# A nanobody against a Branchiibius Suppressor of fused-like protein

Target, a Suppressor of fused-like domain-containing protein from Branchiibius: MGLVTRAEDFANHVDALAGKPPANVYYQNLADGTPISALVYQDVPEAGMLIGVTYGLSLLDNPAWTRGRPELLIGVRSTDHRWARAVGLLAVNLTDCPFSYGNVLNFGQPITEESAMDHFVIFAPTLLDQQDFLNVLDAPEGAPAQDVVNIAGIYPIHASEAAAINDGGMEAFWKSGADLYDVTRPPVL

Starting nanobody: DVQLVESGGGLVQPGGSLRLSCAASGDGVLIYAMGWYRQAPGKQRELVATIKFEIKTDYADSVKGRFTISRDNAKNTVYLQMNSLRPEDTAVYYCNAGVDTLEGNYSDYWGQGTLVTVSS

This is the structural model for those sequences.
């Protein structure tokens, strides 16, 4: 019916994928005070993992985004919600940046005490099937119809891996067989 | 809190080159952007170059093609390579860091400035 907001539609989609409501919702504010949400799901897809998913980034008009409007997803083997909060913080600071698979994001410091990873790379969300991360919402009101919403994966990586990806692309990292969800793994590059 | 340590300014002849450096450090913060501004005597501070997340660079029109901004991931340091310098590039150059936190607080931090003089 017409009683569900766009935010509720998105949250219902992700809740269904997670099989539960979020354990918490965090907010990060844009410079103008507009919030972007980070929905946190604990013990998904299995015990000891969390998933963080943003909502609100896709509402922003950025001409450099030519392959749909992103929302971000992180999955890590951790119980520390700071991983999901970090993705929300990245989102509010990407609003005027280009966005493509293989882009590296320098967070500038480790997220938790147990991990040395201080960078992220954007890629397809390996925890989801394609039908669950592409075209998850139609274009926002007033946007071109092709500006559908896609969920993109955010993966913690080491500084050395970020440098290698920037130098030679994703292929070596992807072929390394790195455990993408293990935030305590040693560098593979 | 963020500290910015600048170096690399000096006197150079027209057509010469300089490389400015700015190292940033801070606890519990995202340094999402770093950049350089400049202020000539009697003029307003103006943007020279910025780099955001290593994926978005912006340059003032007056320096495009001559100046290159880059960021060293391992050192959290931003560089400004200034080539083909002109007398009108003479100014105090300031490092800037755009900072945000997990609590949603953002702020800008500024260095003390380094003087670049381009004179024959």
């Amino acid at each position: 019916m017409g009683l569900v907001t766009r935010a509720e539609d998105f949250a219902n989609h992700v809740d269904a994928l997670a099989g539960k409501p979020p354990a918490n919702v965090y907010y990060q504010n844009l410079a103008d005070g507009t919030p972007i949400s980070a929905l946190v799901y604990q013990d998904v897809p299995e015990a000891g993992m969390l998933i963080g998913v943003t909502y609100g980034l896709s509402l922003l008009d950025n001409p450099a985004w030519t392959r749909g409007r992103p929302e971000l997803l992180i999955g890590v083997r951790s119980t520390d919600h700071r991983w999901a909060r970090a993705v929300g913080l990245l989102a509010v600071n990407l609003t005027d940046c280009p966005f493509s698979y293989g882009n590296v994001l320098n967070f500038g410091q480790p997220i938790t005490e147990e991990s040395a990873m201080d960078h992220f790379v954007i890629f397809a969300p390996t925890l989801l099937d394609q039908q669950d991360f592409l075209n998850v919402l139609d274009a926002p009101e007033g946007a071109p119809a092709q500006d559908v919403v896609n969920i993109a994966g955010i993966y913690p990586i080491h500084a050395s891996e970020a440098a290698a990806i920037n130098d030679g692309g994703m292929e070596a990292f992807w072929k390394s067989g790195a455990d993408l969800y293990d935030v305590t793994r040693p560098p593979v590059l | 809190d963020v500290q910015l340590v600048e170096s690399g300014g000096g006197l150079v002849q027209p057509g010469g080159s300089l490389r400015l450096s700015c190292a940033a450090s801070g606890d519990g913060v995202l340094i999402y952007a770093m950049g350089w501004y400049r202020q000539a005597p009697g003029k307003q501070r103006e943007l020279v170059a910025t780099i955001k997340f290593e994926i978005k660079t912006d340059y003032a029109d007056s320096v495009k093609g001559r100046f290159t901004i880059s960021r060293d991931n391992a050192k959290n340091t931003v560089y400004l390579q200034m080539n083909s310098l002109r007398p009108e590039d003479t100014a105090v150059y300031y490092c800037n860091a755009g900072v945000d936190t997990l609590e949603g607080n953002y702020s800008d931090y500024w260095g003390q400035g380094t003087l670049v003089t381009v004179s024959s």

The site on the target combines a helical face (R82, R85, A86, L89, L90, N93, L94), strand residues (Q28, N29, N103 to N106) and loop residues (D96 to F99, F107, Q109). Numbering is sequential along each chain and follows no antibody scheme.

All structures and binding outcomes here are predictions, not measurements. Each mutant is built from and compared with the parent, the best design up to that point. The first parent is the starting nanobody, which the model cannot place reliably on the target.

## The binder's CDR2 and CDR3 loops

T101S, in CDR3, leaves computed binding about level. The replacement removes a methyl group and keeps the hydroxyl. Neither version has a dependable pose, and the parent stays.

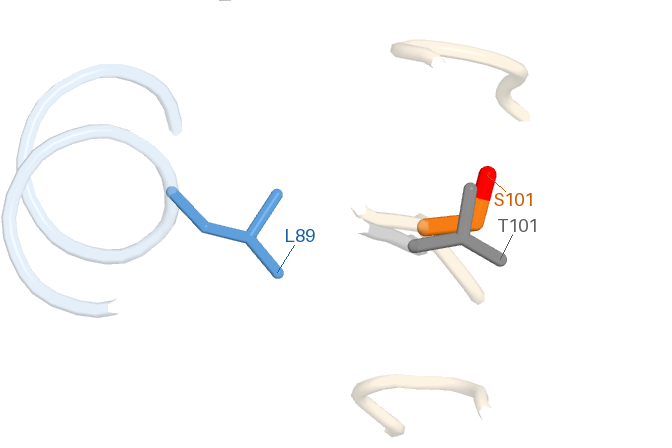
T101S near target L89, with the old side chain gray, the new one orange and target residues blue. Here and below, any dashes link polar atoms that lie close in one sampled model; the discussion ignores those that don't recur across predictions.

With I55R in CDR2, the modelled interaction gets weaker. A branched hydrocarbon gives way to a long, positively charged side chain, but both poses are too uncertain for contacts to explain the drop.

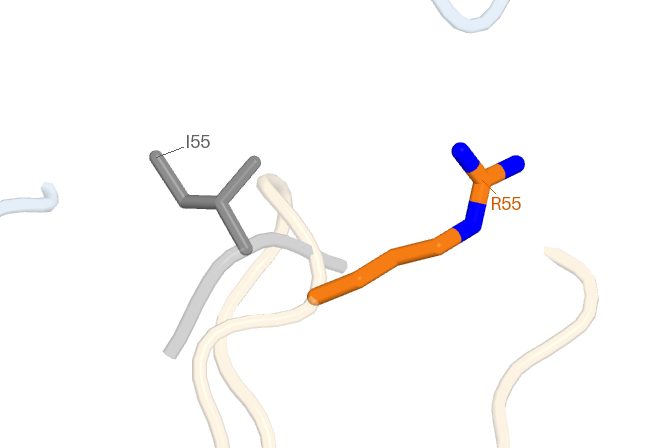
I55R with the old binder laid onto the new pose, and no target residue close enough to draw.

Computed binding also goes down with E54P, next door. Proline removes a charge and restricts the backbone, though again there is no reliable pose to interpret.

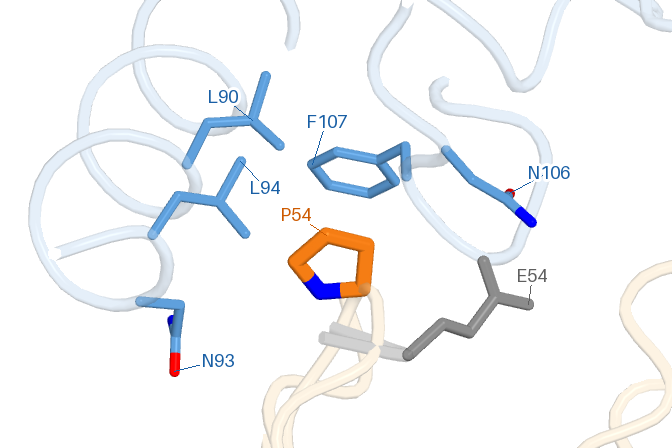
E54P with the old binder laid onto the new pose, beside target L90, N93, L94, N106 and F107.

Y106K, in CDR3, makes the modelled interaction far stronger. Where the tyrosine version has no settled position, the mutant docks convincingly, with binder K106 hydrogen bonding to target N93. A flexible side chain ending in a donor plausibly reaches this amide more easily than a rigid ring does. This mutant becomes the parent.

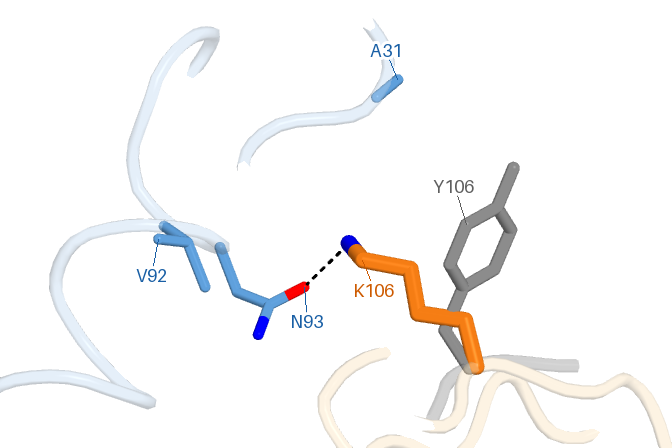
Y106K with target A31, V92 and N93.

## Around target N93 and the N103 to N106 strand

Y32T in CDR1, together with E54H, sends computed binding sharply down. In the parent, binder Y32 rests against target N93, while binder E54 lies against target N106 and hydrogen bonds to it. The mutant has no reliable pose. Threonine is much smaller than tyrosine and histidine lacks the carboxylate, so either replacement could be responsible.

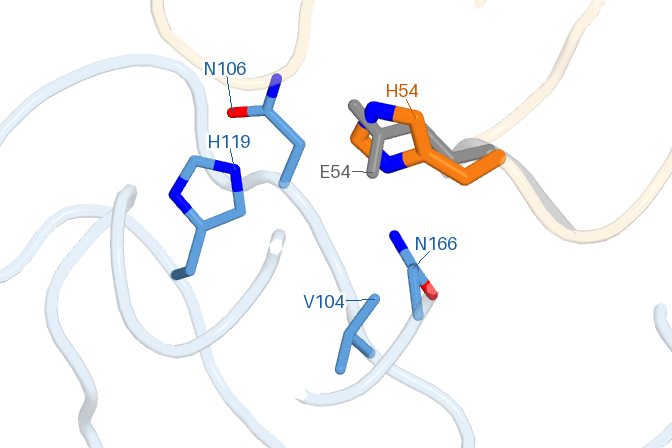
E54H with target V104, N106, H119 and N166.

The modelled interaction is far weaker with I55P. Binder I55 sits against target C97 and N103, and with proline the pose becomes uncertain. The ring probably covers that surface poorly, and may also distort CDR2.

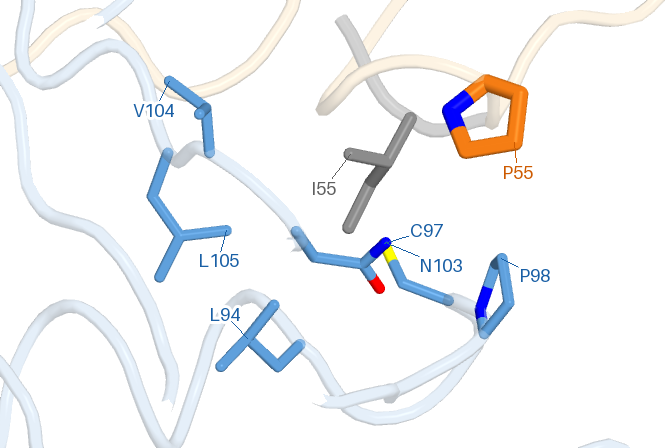
I55P laid onto the parent's pose, with target L94, C97, P98 and N103 to L105.

D100S, in CDR3, brings a large fall in computed binding. Binder D100 touches target L89 and hydrogen bonds to target N93, whereas the mutant no longer docks with confidence. Serine is polar too, but perhaps too short to stand in for the carboxylate.

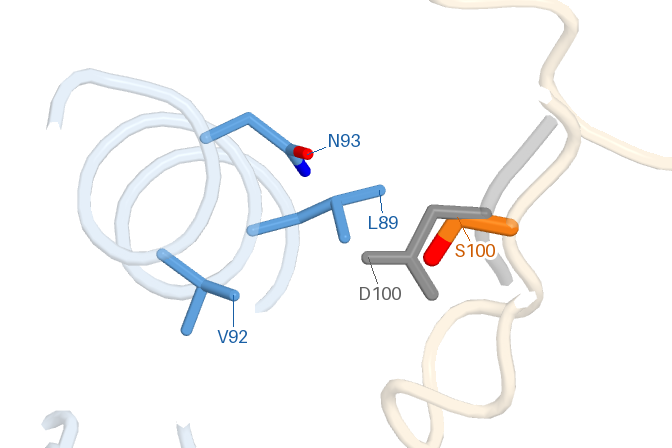
D100S with target L89, V92 and N93.

Pairing E54S with K56I in CDR2 weakens the modelled interaction greatly. The parent holds target N106 through E54 and lays K56 along target D96, C97 and P98. Both replacements shorten a side chain and remove a charge. The pose is lost, and their effects cannot be separated.

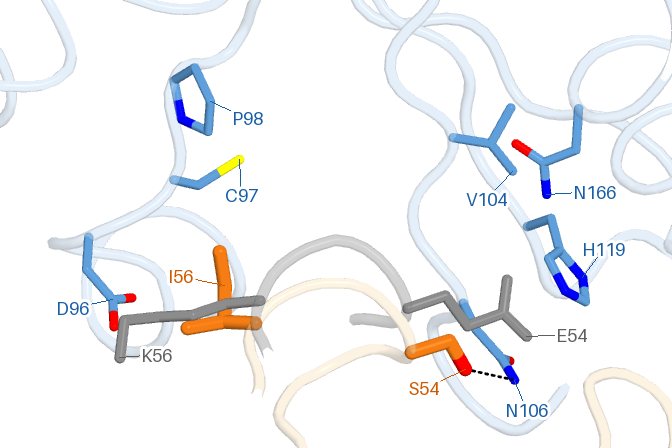
E54S and K56I with target D96, C97, P98, V104 and N106.

E54P, now on the parent carrying K106, takes computed binding far down and leaves no trustworthy pose. This time there is a contact to consider, since proline cannot reproduce the glutamate's hydrogen bond to target N106. Every replacement tried at binder 54 removes the carboxylate, which suggests that it matters, although proline may also strain the loop.

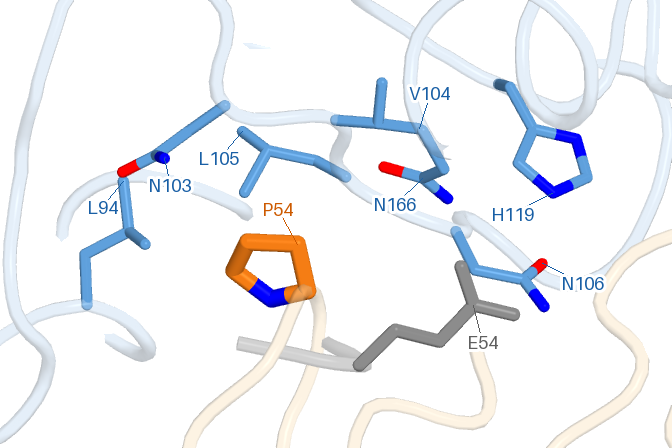
E54P laid onto the parent's pose, with target L94 and N103 to N106.

With D100A, the modelled interaction again gets much weaker and the docking uncertain. A methyl group cannot hydrogen bond to target N93 and offers target L89 little surface. Taken with the serine mutant, this suggests that binder 100 needs the reach or charge of aspartate.

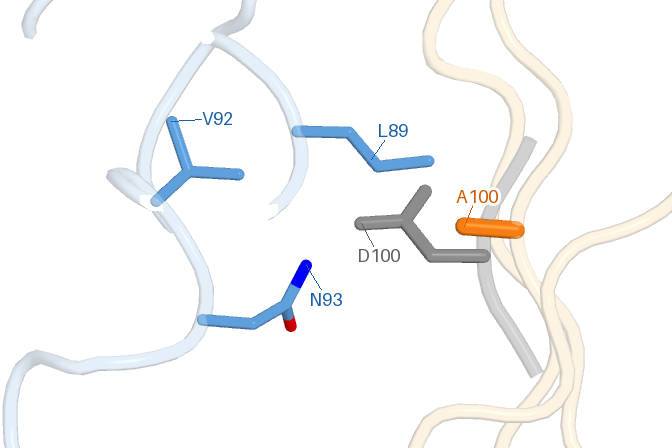
D100A with target L89, V92 and N93.

## CDR1, CDR2 and the surface from target L89 to Q109

Computed binding goes up with Y32F in CDR1 plus T57I in CDR2. Binder Y32 touches target N93, and F32 keeps that contact while adding target L89 and F107. Dropping the hydroxyl may let the ring settle between these hydrophobic side chains. Binder 57 has no consistent target contact before or after, so the contacts point to F32, but neither replacement is tested alone.

Elsewhere, binder L30 comes to rest on target Q109, the backbone of binder G28 loses its hydrogen bond to that residue, and binder L102 leaves target L89. Both replacements carry forward in the new parent.

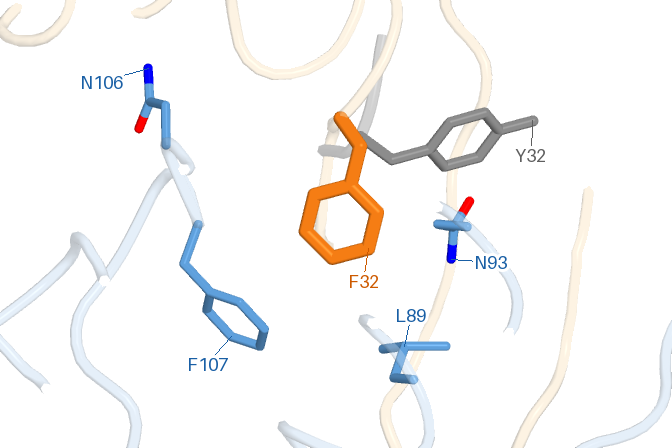
Y32F with target L89, N93, N106 and F107.

G28L, in CDR1, weakens the modelled interaction. The glycine only grazes target Q109, whereas the leucine's backbone hydrogen bonds to it. However, binder L30 loses Q109, and binder F32 loses target L89 and F107. The new bond seems to come with a shift of CDR1 that costs more than it gains.

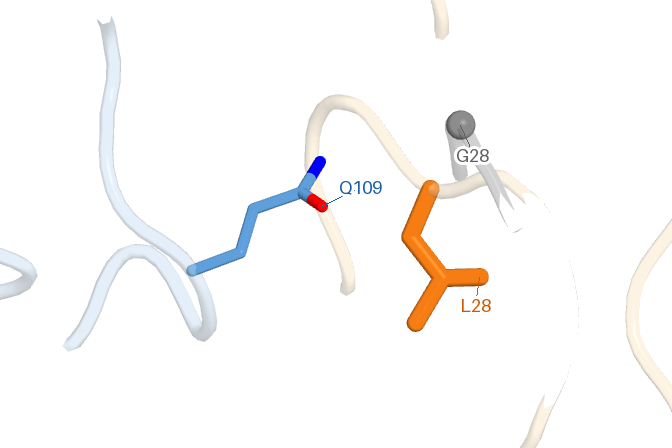
G28L with target Q109.

F32V lowers computed binding. Valine still touches target N93 but gives up the ring's contacts with target L89 and F107. Binder L102 returns to L89, apparently without making up the difference. A small hydrophobic side chain seems unable to span this patch.

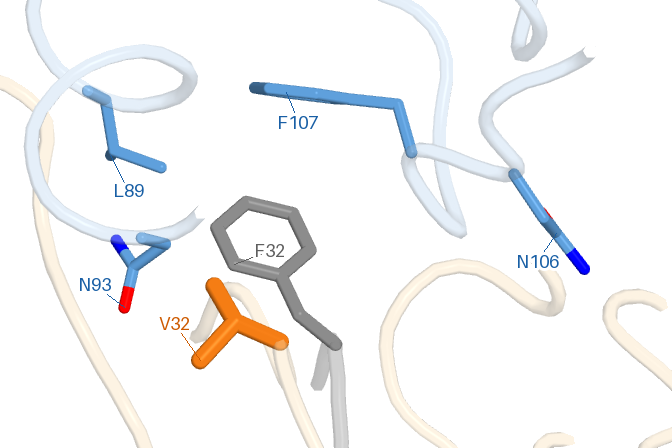
F32V with target L89, N93, N106 and F107.

I55K makes the modelled interaction much weaker. Binder I55 lies against target C97, N103 and L105, and lysine keeps only N103. CDR1 contacts change too: binder L30 trades target Q109 for L90, and binder F32 loses target L89 and F107, while binder L102 picks up L89. A charge probably suits this largely nonpolar spot poorly, which also fits the earlier arginine result.

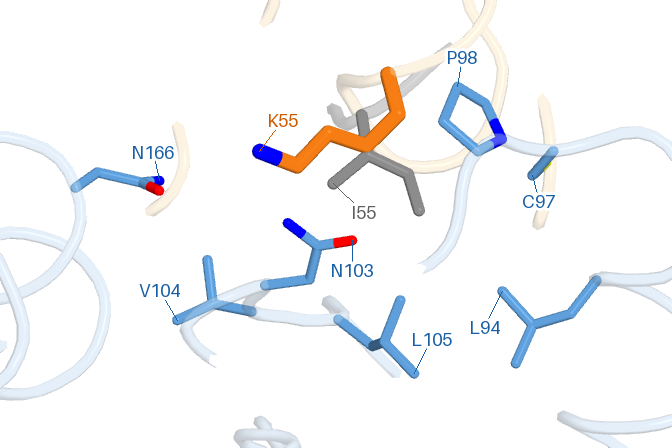
I55K with target L94, C97, P98 and N103 to L105.

Combining F53Y in CDR2 with D100Y in CDR3 drives computed binding steeply down, and the pose becomes unreliable. In the parent, binder F53 nestles among target L90, N93, L94 and L105, and binder D100 meets target L89 and N93. A hydroxyl among leucines could be costly, as could a bulky ring in place of aspartate, and the pair does not show which matters.

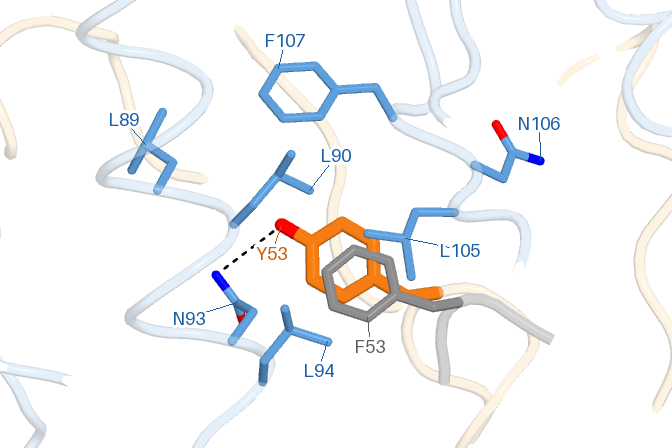
F53Y with target L89, L90, N93, L94, L105 and F107.

V29P, in CDR1, leaves the modelled interaction essentially unchanged. The backbone of binder V29 hydrogen bonds to target Q109, which proline only brushes, and binder L102 loses its backbone bond to target R85. Neither bond appears essential here. The parent keeps its valine.

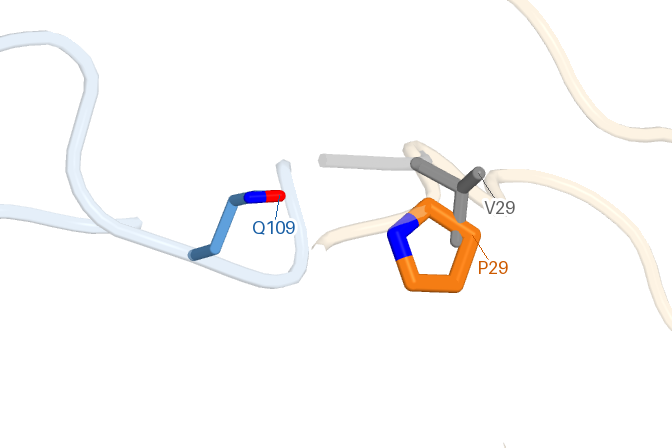
V29P with target Q109.

## The target's D96 to F99 loop

With K56F in CDR2, computed binding goes up. The lysine runs along target D96, C97 and P98. Phenylalanine gives up D96, keeps C97 and P98, and extends to target F99, N103 and L105. A broad ring likely suits this mostly hydrophobic surface between loop and strand. Binder I55 lets go of target C97, and binder V29 loses its backbone bond to target Q109, but the mutant still becomes the parent.

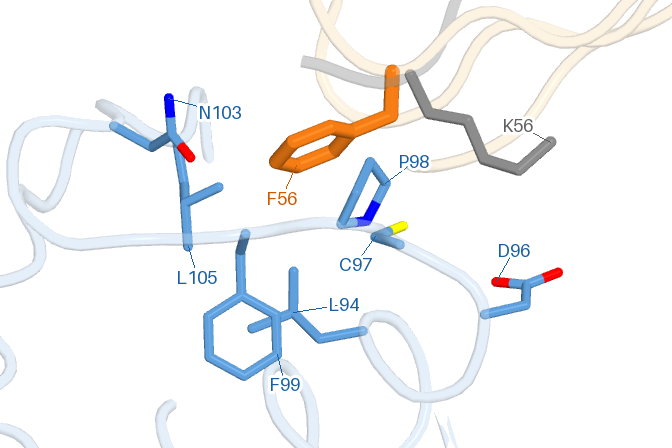
K56F with target D96 to F99, N103 and L105.

F56I together with D100L leaves the modelled interaction far weaker, with no dependable pose. Isoleucine replaces the ring that spans target C97 to F99, N103 and L105. Leucine replaces an aspartate that in this parent touches target L89 but shows no bond to N93. Either change could account for the drop, since neither is tried alone.

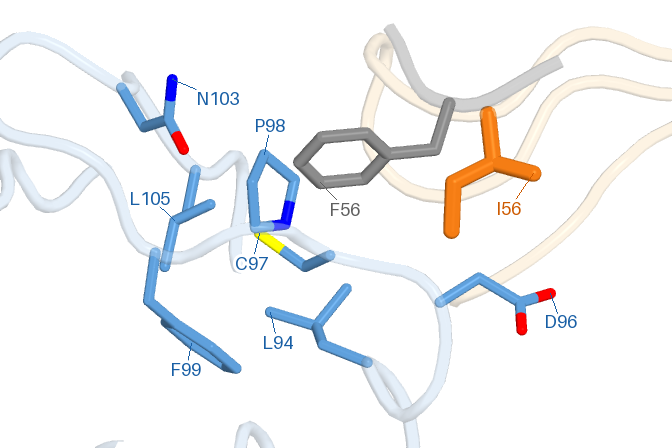
F56I with target D96 to F99, N103 and L105.

## The complex as a whole

The best design carries Y32F, K56F, T57I and Y106K. Its computed binding is far stronger than that of the starting nanobody, and its interface is predicted with confidence.

Final nanobody: DVQLVESGGGLVQPGGSLRLSCAASGDGVLIFAMGWYRQAPGKQRELVATIKFEIFIDYADSVKGRFTISRDNAKNTVYLQMNSLRPEDTAVYYCNAGVDTLEGNKSDYWGQGTLVTVSS

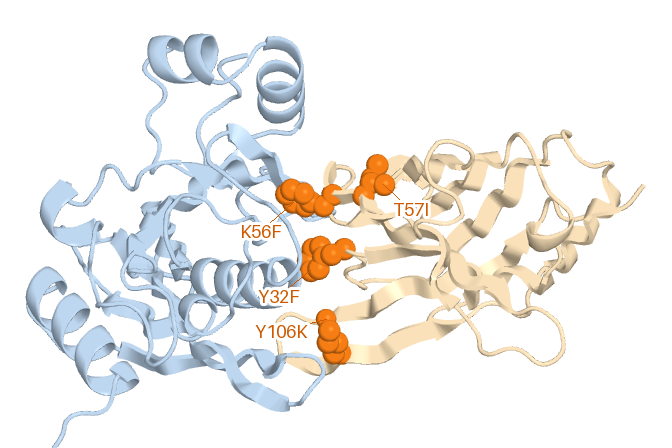
The final complex, with the target pale blue, the binder pale orange and side chains that differ from the start as orange spheres.

## What the target wants from a binder

The predictions favor aromatic rings on the target's hydrophobic patches. Binder F32 covers target L89, N93 and F107, binder F53 sits among target L90, N93, L94 and L105, and binder F56 bridges the target's C97 to F99 loop and neighbouring strand. Isoleucine is preferred at binder 55, beside target N103. Binder L30 adds contact with target F107 and Q109, while binder L102 rests on target R82, R85 and A86 and makes backbone hydrogen bonds to target Q28 and R85.

They also favor polar partners for the target's asparagines: lysine at binder 106 for target N93, and glutamate at binder 54 for target N106. Binder K52, never varied, bonds to the backbone of target N93 and forms a salt bridge with target D96. Aspartate is best kept at binder 100, beside target L89, even though its bond to N93 does not persist.

The models argue against proline at binder 54 or 55, a positive charge at 55, a small side chain at 32 or 100, and leucine at 28. Serine at binder 101 and proline at binder 29 make little predicted difference on the parents tested.